# Editing a minibinder against MetQ

We begin with a helical minibinder of 68 residues, which lay across its target, the D-methionine-binding lipoprotein MetQ from Pseudomonadota.

Here is the target sequence: MKRVMYRAGAWLMVACAVVHSGLTVAAESAAPAVRVGVTRGVHAQILDEVKRVAATRGLGIDVVEFDDASRIDAALADGRIDAASFEDAQQLAATRARKRYALSDVAPTVTLPMALYSRKLKNLNELQPGATVAIPADPRGMARALVLLQNDTLVTLREKAGLHATLRDVTGNRLGLKLVALRRDRLYAALDTAAFVAIDSDDAARAGLQPARDSIGIEDARSPYANVLTVRDADRAKPWVTQLVAAYHSDDVARFILTRYQDSVRRPW

And here is the starting design: FLRRLLRSNLSARQLYALIRRHDRRLLRRVRRLFRQYGVDLDSPVRAQAIIYFAIQQAYVRRYRRIAR

In silico complex, binder last:
């Protein structure tokens, strides 16, 4: 019988080269930047100015642009960003209800106004009884357009509808207008046939239309569809939120918005 | 009264106080909307937007009643 050999051997190779450099250089003190999620365009452009102003006040901002707006509230809830600027309070409320996110609006940002456009009318006073007008067919766009028509005294809406009116909620129609609901991608072409068309800011921009320049009716700056700055519920009382809001609502940002957009982007603050 | 409020730059609290003082029906409307949307005066942005919506709606209804 061949002998059994027990071999116990552990070769511990420790190649630890600890370089004791003179890295006693004082670390540059920097507070963590606040990450603000935005959509491309107006929100990103404004947040770049807010970042510049905030820096002069000791608040670092990192502007995080999203291609897909539907991902921003999730990123905020998950802690991948700290604040968001892209949506209105109604959109936030719907997402909170559906997803149960603990998110709060803390300040208005801008109204990107829906407006009434026409190739036939110079103003709403030229509108004839029985004229055809086009509005968005989607629930959000329809409700927003009907509120705008009500504010221009063209329709009356059922009080219980609140901000969720449909064509069924029209209780008065001063001129007997034919309200045609169209898909968003058909609204621009309807300018050829309708007396006017209600078009939101995104669709208008894609068509080369500017609300302040080209419309015959425009949402007020203090619209219930004003966009909001959103944070997590747990953060709403933190000092950096107050600083972010103050930077956004600064005179420098107000001047930037007016100079850049000339009333086609409106301040509710 | 309503037209003046629509032209003003008053805060949500200032608007609410004036409405409370001068227009009980509009006040009930504002309070109903606050409950519906989970808004109070500690949310001054959302409160102002809701109050302006209520003022605009009340103004149009009172005007539309004449034009009907």
């Amino acid at each position: 019988m061949k002998r059994v050999m027990y071999r116990a051997g552990a070769w511990l190779m420790v190649a630890c080269a600890v370089v004791h450099s003179g890295l006693t250089v004082a670390a540059e003190s920097a507070a963590p930047a606040v990450r603000v999620g935005v959509t491309r365009g107006v929100h990103a452009q404004i947040l770049d100015e807010v970042k510049r102003v905030a820096a002069t006040r000791g608040l670092g901002i990192d502007v995080v642009e999203f291609d897909d707006a539907s991902r921003i509230d999730a990123a905020l809830a998950d802690g991948r960003i700290d604040a968001a600027s892209f949506e209105d309070a109604q959109q936030l409320a719907a997402t909170r209800a559906r997803k149960r996110y603990a998110l709060s609006d803390v300040a208005p940002t801008v109204t990107l106004p829906m407006a009434l456009y026409s190739r036939k009318l110079k103003n709403l006073n030229e509108l004839q009884p029985g004229a055809t007008v086009a509005i968005p067919a989607d629930p959000r766009g329809m409700a927003r357009a009907l509120v705008l028509l009500q504010n221009d005294t063209l329709v009356t809406l059922r009080e219980k509808a609140g901000l969720h009116a449909t064509l069924r909620d029209v209780t008065g129609n001063r001129l007997g207008l034919k309200l045609v609901a169209l898909r968003r991608d058909r609204l621009y072409a309807a300018l050829d046939t309708a007396a006017f068309v209600a078009i939101d800011s995104d669709d208008a921009a894609r068509a080369g239309l500017q609300p302040a320049r080209d419309s015959i009716g425009i949402e007020d700056a203090r619209s219930p569809y004003a966009n909001v700055l959103t944070v997590r519920d747990a953060d709403r009382a933190k000092p950096w939120v107050t600083q972010l809001v103050a930077a956004y609502h600064s005179d420098d940002v107000a001047r930037f918005i007016l100079t850049r957009y000339q009333d086609s982007v409106r301040r509710p603050w | 009264f309503l037209r003046r409020l629509l032209r003003s730059n008053l805060s949500a609290r200032q608007l609410y106080a004036l409405i409370r003082r001068h227009d009980r029906r509009l006040l009930r409307r504002v309070r109903r909307l606050f409950r519906q949307y989970g808004v109070d005066l500690d949310s001054p942005v959302r409160a102002q937007a809701i109050i302006y919506f209520a003022i605009q709606q009340a103004y149009v209804r009172r005007y539309r009643r004449i034009a009907r």

Helix 4 of the binder ran along the middle of the site. Near one end, its Val45 and Arg46 met the target strand from Asp105 to Pro108; farther along, its Phe53 rested among the target's Val147, Gly162, Leu163 and Pro224. Helix 3 followed the target loop from Glu159 to His164, helix 5 crossed the target's Asn151, and helix 1 reached its Arg222. Throughout, any residue numbered above 68 belongs to MetQ.

Every structure and binding outcome here was predicted by modeling, and none was measured. Each step edited the best design so far, which I'll call the template.

## Helix 4 and its flanking helices

The first step paired V45M with Q57I. Predicted affinity turned out lower, and the template stayed. In helix 4, Val45 had rested on the target's Ala107 and Pro108, whereas methionine lay on Pro108 and Val228. Ile57 lost the faint contacts of the glutamine it replaced. The whole binder shifted, drawing its Tyr37 off the target's Leu163. The longer methionine may have displaced the helix, though either edit could have been responsible.

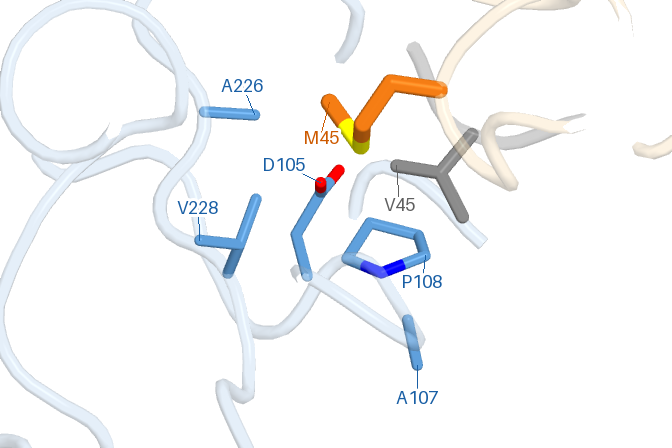
V45M beside the target's Ala107, Pro108 and Val228, with the old side chain gray, the new one orange and target residues blue. In every panel, a dashed line is a polar contact in that particular model; some don't hold up in repeat predictions, and the text doesn't count them.

Next came L6F with I50R. This variant was predicted to bind far more loosely and was set aside. In the template, Leu6 of helix 1 made a backbone hydrogen bond to the target's Arg222, and Ile50 of helix 4 grazed Leu163. The variant could not be placed reliably, so I can only suggest that a charge was unwelcome beside that nonpolar leucine.

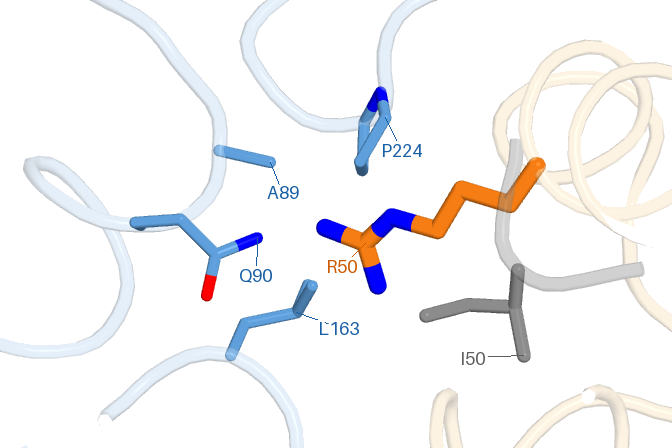
I50R with the target's Ala89, Gln90, Leu163 and Pro224.

With R46L alone, the binder was expected to bind much worse, and the template stood. Arg46 had packed against the target's Ala89 and formed a salt bridge with Asp105, although it also sat near the like charge of Arg96. No trustworthy pose emerged with leucine, leaving no new contacts to explain the drop.

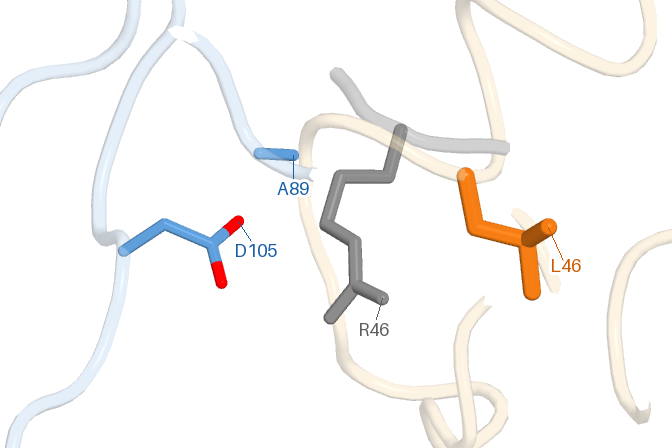
R46L next to the target's Ala89 and Asp105.

When L6I and V60P were tried together, the prediction came out far ahead of the template, and both were carried forward. Ile6 only brushed the target's Arg222, and the backbone hydrogen bonds from binder positions 6 and 8 disappeared. In helix 5, Pro60 kept valine's packing on Asn151 and Thr153 but left Gln150, while the binder's Arg61 gained contact with Thr153. Proline restricts the backbone and may have settled this helix against the target, but neither edit was tested alone.

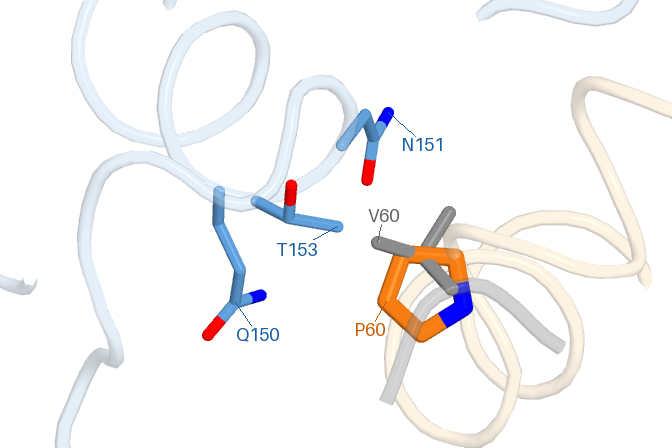
V60P by the target's Gln150, Asn151 and Thr153, with the old binder laid onto the new pose.

Following L5I and Y37R, the modeled complex showed greatly impaired binding, and neither edit was kept. Tyr37 in helix 3 had packed against the target's Leu163 and His164 and hydrogen-bonded to the Leu163 backbone. Arginine engaged only His164. Position 5 went from no steady contact to a light touch on Arg222. Losing the aromatic ring's hold on Leu163 seems the likelier cause.

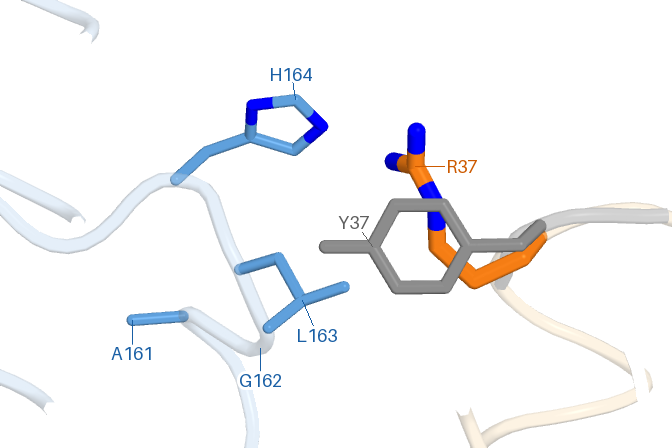
Y37R against target residues Ala161 through His164.

Predicted affinity after I6Q and Q57R turned out far lower, so the template remained. Both original residues were marginal to the interface, Ile6 skimming the target's Arg222 and Gln57 its Gln150 and Asn151. The variant had no dependable placement, and such slight contacts do not explain so large a loss.

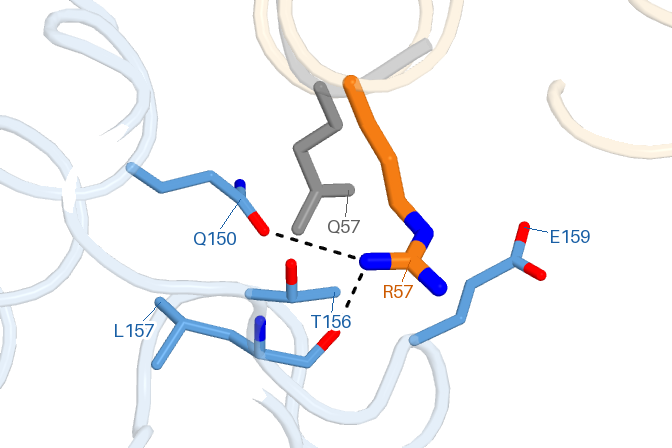
Q57R near the target's Gln150, Leu157 and Glu159.

## The patch around the target's Leu163

Once F53W and Q56D were introduced, the binder was predicted to hold much more loosely, and the pair was dropped. Phe53 had occupied the nonpolar patch, while Gln56, a turn along helix 4, hydrogen-bonded to the target's Asn151 and the backbone of Arg222. The new pose was uncertain. Tryptophan may have been too bulky, or aspartate too short to bridge those partners.

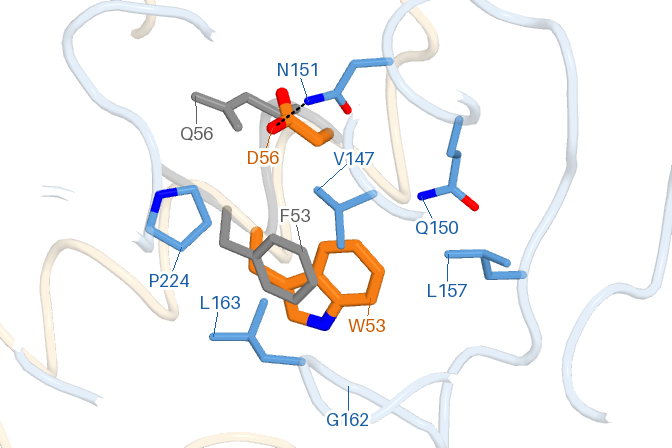
F53W and Q56D among the target's Val147, Asn151, Leu163 and Pro224.

With I50Y, the binder was expected to bind better, and this became the template. Ile50 had no steady contact at this stage, but tyrosine reached the target's Leu163, and the binder's Val45 regained Pro108. The larger ring probably spanned a gap and covered nonpolar surface that isoleucine had left exposed.

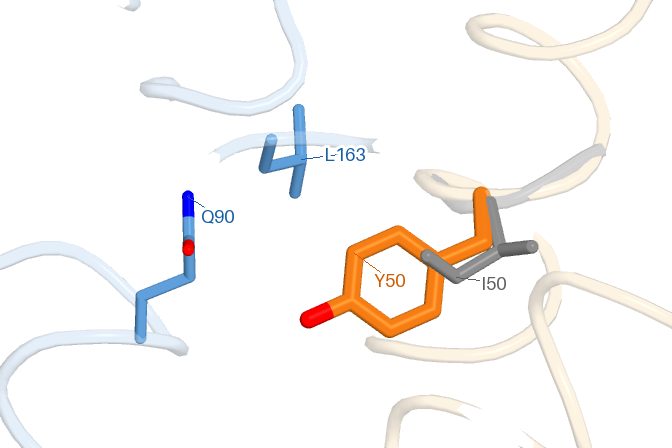
I50Y beside the target's Gln90 and Leu163.

## The strand around the target's Asp105

When R46L was tested on this new template, it came out far behind in the prediction and was not kept. Like arginine, leucine touched the target's Ala89, but packing on Asp105 gave way to a backbone hydrogen bond. Elsewhere, the binder's Tyr37 lost its hydrogen bond to His164, Val45 left Val106, and Arg32 stopped packing on Glu159. These scattered losses may have outweighed the new bond.

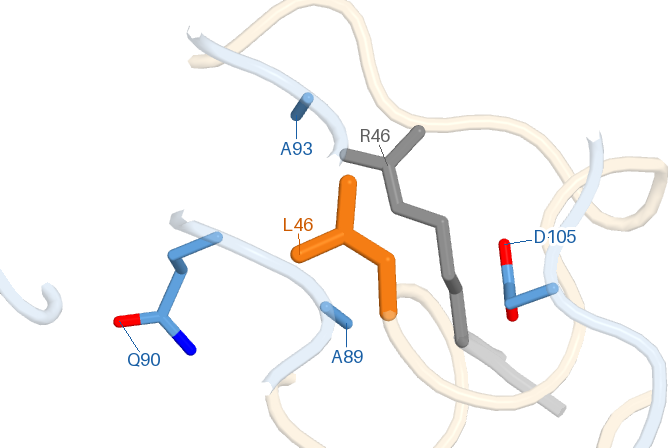
R46L with the target's Ala89, Gln90, Ala93 and Asp105.

Following F1L and R46L together, the complex showed improved predicted binding, and both edits entered the template. Leu46 now nestled against the target's Ala89, Leu92, Ala93 and Asp105, a largely nonpolar setting suited to leucine. Binder positions 45 and 46 made backbone hydrogen bonds to Asp105, and the binder's Ser43 bonded to both Asp105 and Arg96.

Notice that only F1L separated this variant from the previous one, yet neither phenylalanine nor leucine at that terminal position steadily touched MetQ. The contacts do not explain why it mattered, and we cannot call R46L beneficial by itself.

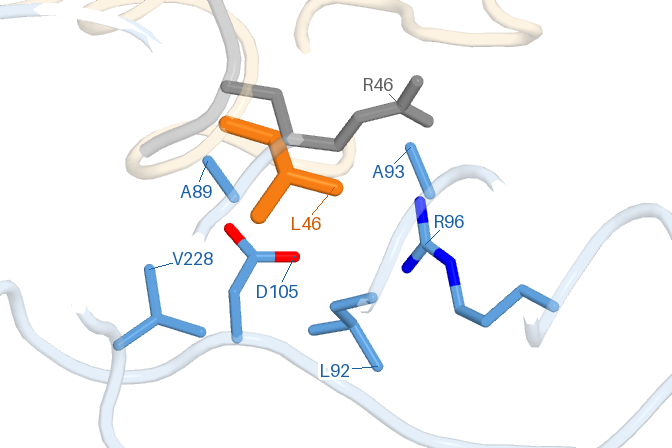
R46L among the target's Ala89, Leu92, Ala93, Arg96 and Asp105.

Computed affinity following V45R turned out much lower, and valine stayed. It had fitted against the target's strand from Asp105 to Pro108, and against Val228. Arginine touched Pro108 and Trp269 instead, and the hydrogen bonds from binder positions 43 and 45 were lost. A long, charged side chain apparently could not sit close enough to preserve that network.

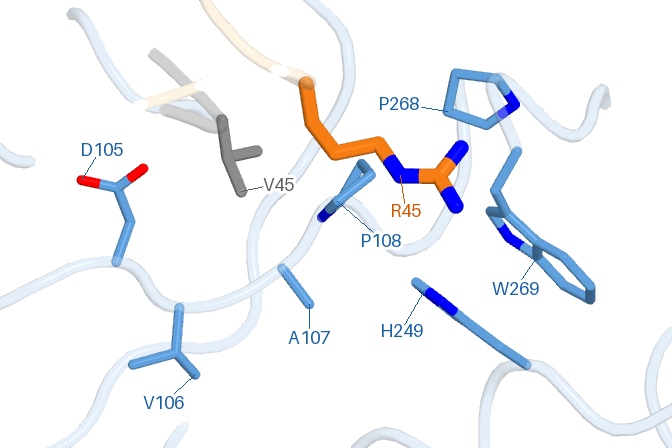
V45R with the target's Asp105, Pro108 and Trp269.

Once Q36F and V45L were in place, the binder was modeled as binding far more loosely, and both were discarded. Leu45 kept most of valine's contacts but lost the target's Val106. In helix 3, Phe36 traded glutamine's hydrogen bond to the Lys160 backbone for packing on that residue, and neighboring Tyr37 let go of Leu163. The damage could have arisen at either site.

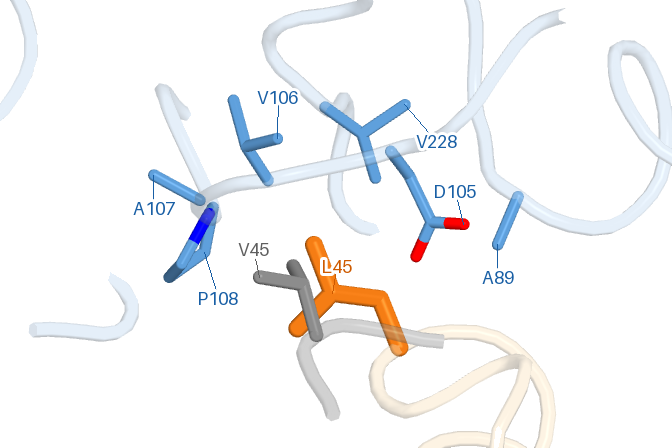
V45L against the target's Asp105 through Pro108 and Val228.

## The polar edges and the strand

With A49L and Y63L, the binder was predicted to bind much worse, leaving the template unchanged. Position 49 in helix 4 only grazed MetQ around Ser223, whether alanine or leucine. Tyr63 in helix 5, however, had hydrogen-bonded to the target's Asp220 and Arg222, and leucine made no lasting contact there. The binder's Ser43 also lost its bonds. Removing tyrosine's hydroxyl and ring plausibly hurt, although added bulk at position 49 may have contributed.

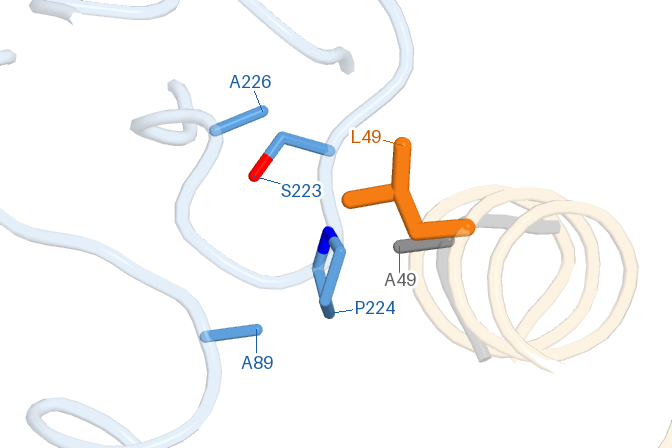
A49L near the target's Ser223, Pro224 and Ala226.

When P60L was tested, its predicted binding fell far behind the template's, so proline remained. Leucine kept the target's Asn151 but lost Thr153, and along helix 4 the binder's Leu46, Tyr50 and Gln56 each gave up contact. This spread of losses suggests that proline helped set how the helices lay on MetQ.

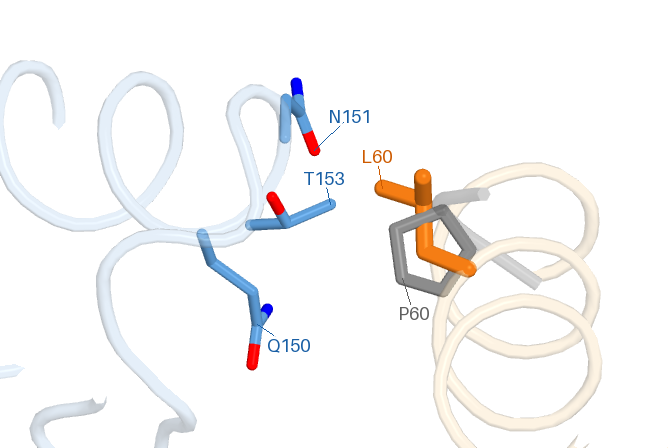
P60L beside the target's Gln150, Asn151 and Thr153.

Following Y50H and Q56E, the modeled complex showed sharply impaired binding, and the template stood. Histidine made only glancing contact where tyrosine had covered the target's Leu163 and Pro224. Glu56 still bonded to Asn151, but no longer to Asp220 or the Arg222 backbone. Glutamate lacks glutamine's hydrogen-bond donor and would repel Asp220, so each edit offered a plausible cause.

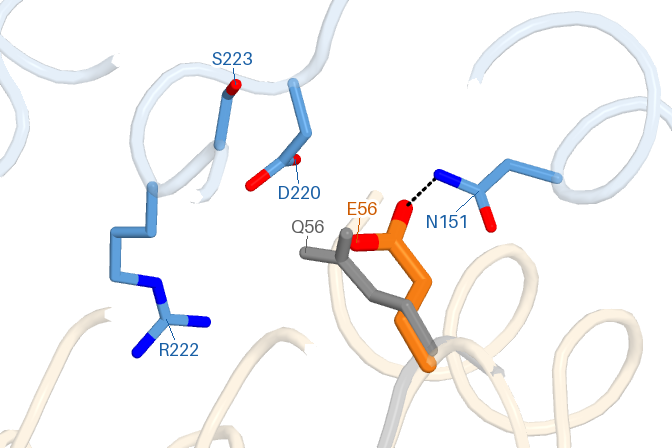
Q56E with the target's Asn151, Asp220 and Arg222.

Predicted affinity after R32G and A67S turned out far lower, and neither was retained. Arg32 had leaned on the target's Lys160, a contact glycine could not replace, while position 67 in helix 5 skimmed Asp220 before and after. Glycine may also have loosened helix 3, which could account for the distant losses at the binder's Ser43 and Leu46.

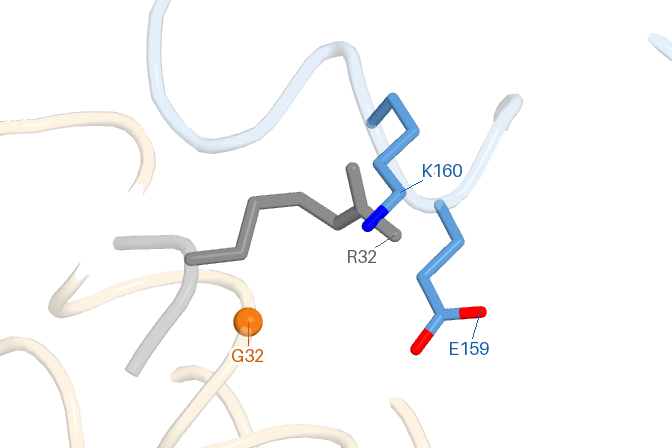
R32G next to the target's Glu159 and Lys160.

Once D42Y and V45A were made, the binder was expected to bind about as before, and the template was kept. Loop position 42 remained at the fringe, by the target's Arg236. Ala45 preserved the backbone bond to Asp105 and the packing on everything except Val106, which the binder's Pro44 picked up. That may have compensated, suggesting that a smaller side chain could be accommodated here.

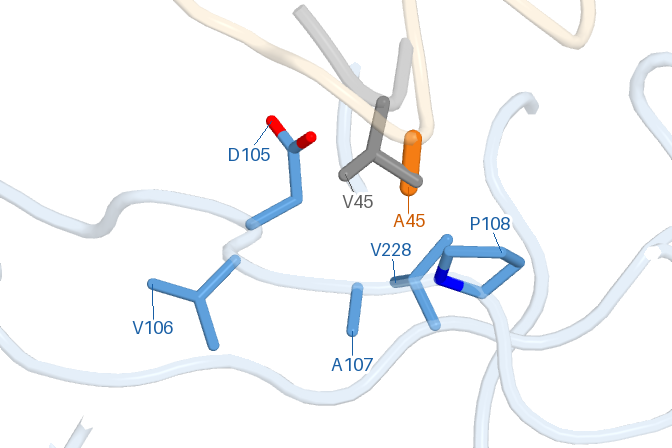
V45A against the target's Asp105 through Pro108 and Val228.

When R64Q was tested, the prediction came out roughly level with the template, which again stayed. Arg64 in helix 5 had formed a salt bridge with the target's Asp152. Glutamine hydrogen-bonded to Asp152 and the Asn151 backbone, so neutral polar contacts apparently stood in for the charge pair.

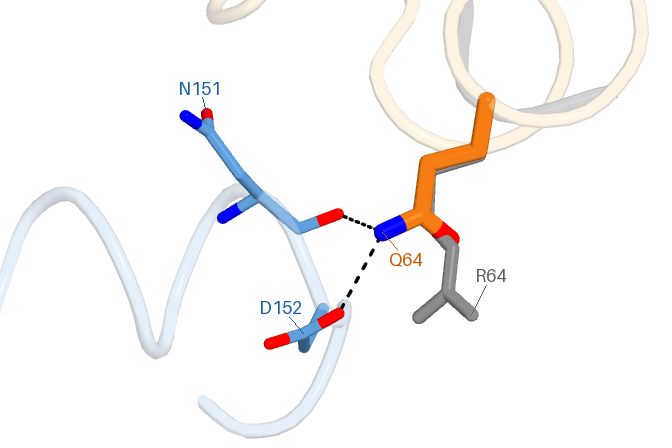
R64Q beside the target's Asn151 and Asp152.

## The whole interface

The best design carried F1L, L6I, R46L, I50Y and V60P. It was predicted to bind far better than the start, with a confidently modeled interface.

Here is its sequence: LLRRLIRSNLSARQLYALIRRHDRRLLRRVRRLFRQYGVDLDSPVLAQAYIYFAIQQAYPRRYRRIAR

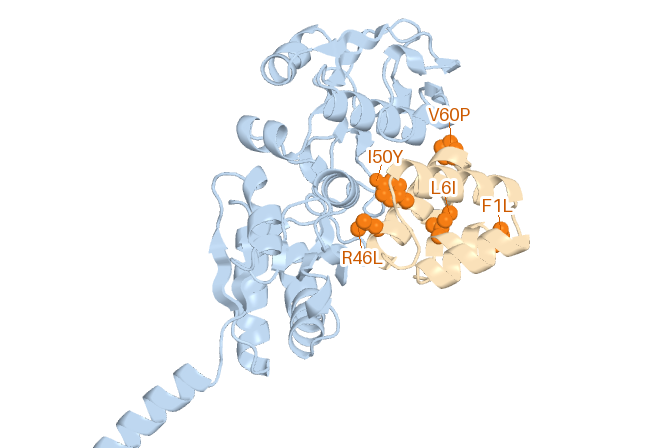
The final complex, with MetQ pale blue, the binder pale orange and side chains that differ from the start as orange spheres.

So what did MetQ want from a binder? Along helix 4, the predictions favored a small nonpolar residue at position 45 against the target's strand, with Tyr50 and Phe53 covering Leu163 and Pro224. Leucine at 46, accompanied by hydrogen bonds from the binder's Ser43, was favored only alongside F1L.

Around that center, they favored proline at 60 and designs that kept the binder's Tyr37 on the Leu163 loop, Arg32 against Lys160, and Gln56 and Tyr63 hydrogen-bonding to Asp220 and Arg222. Position 64 accepted either arginine or glutamine.

The clearest predicted things to avoid were arginine at 45 and leucine at 60. With less certainty, because the edits came in pairs, the predictions also argued against extra bulk at 45, 49 or 53, acids at 56, glycine at 32, and replacing the tyrosines at 37, 50 and 63.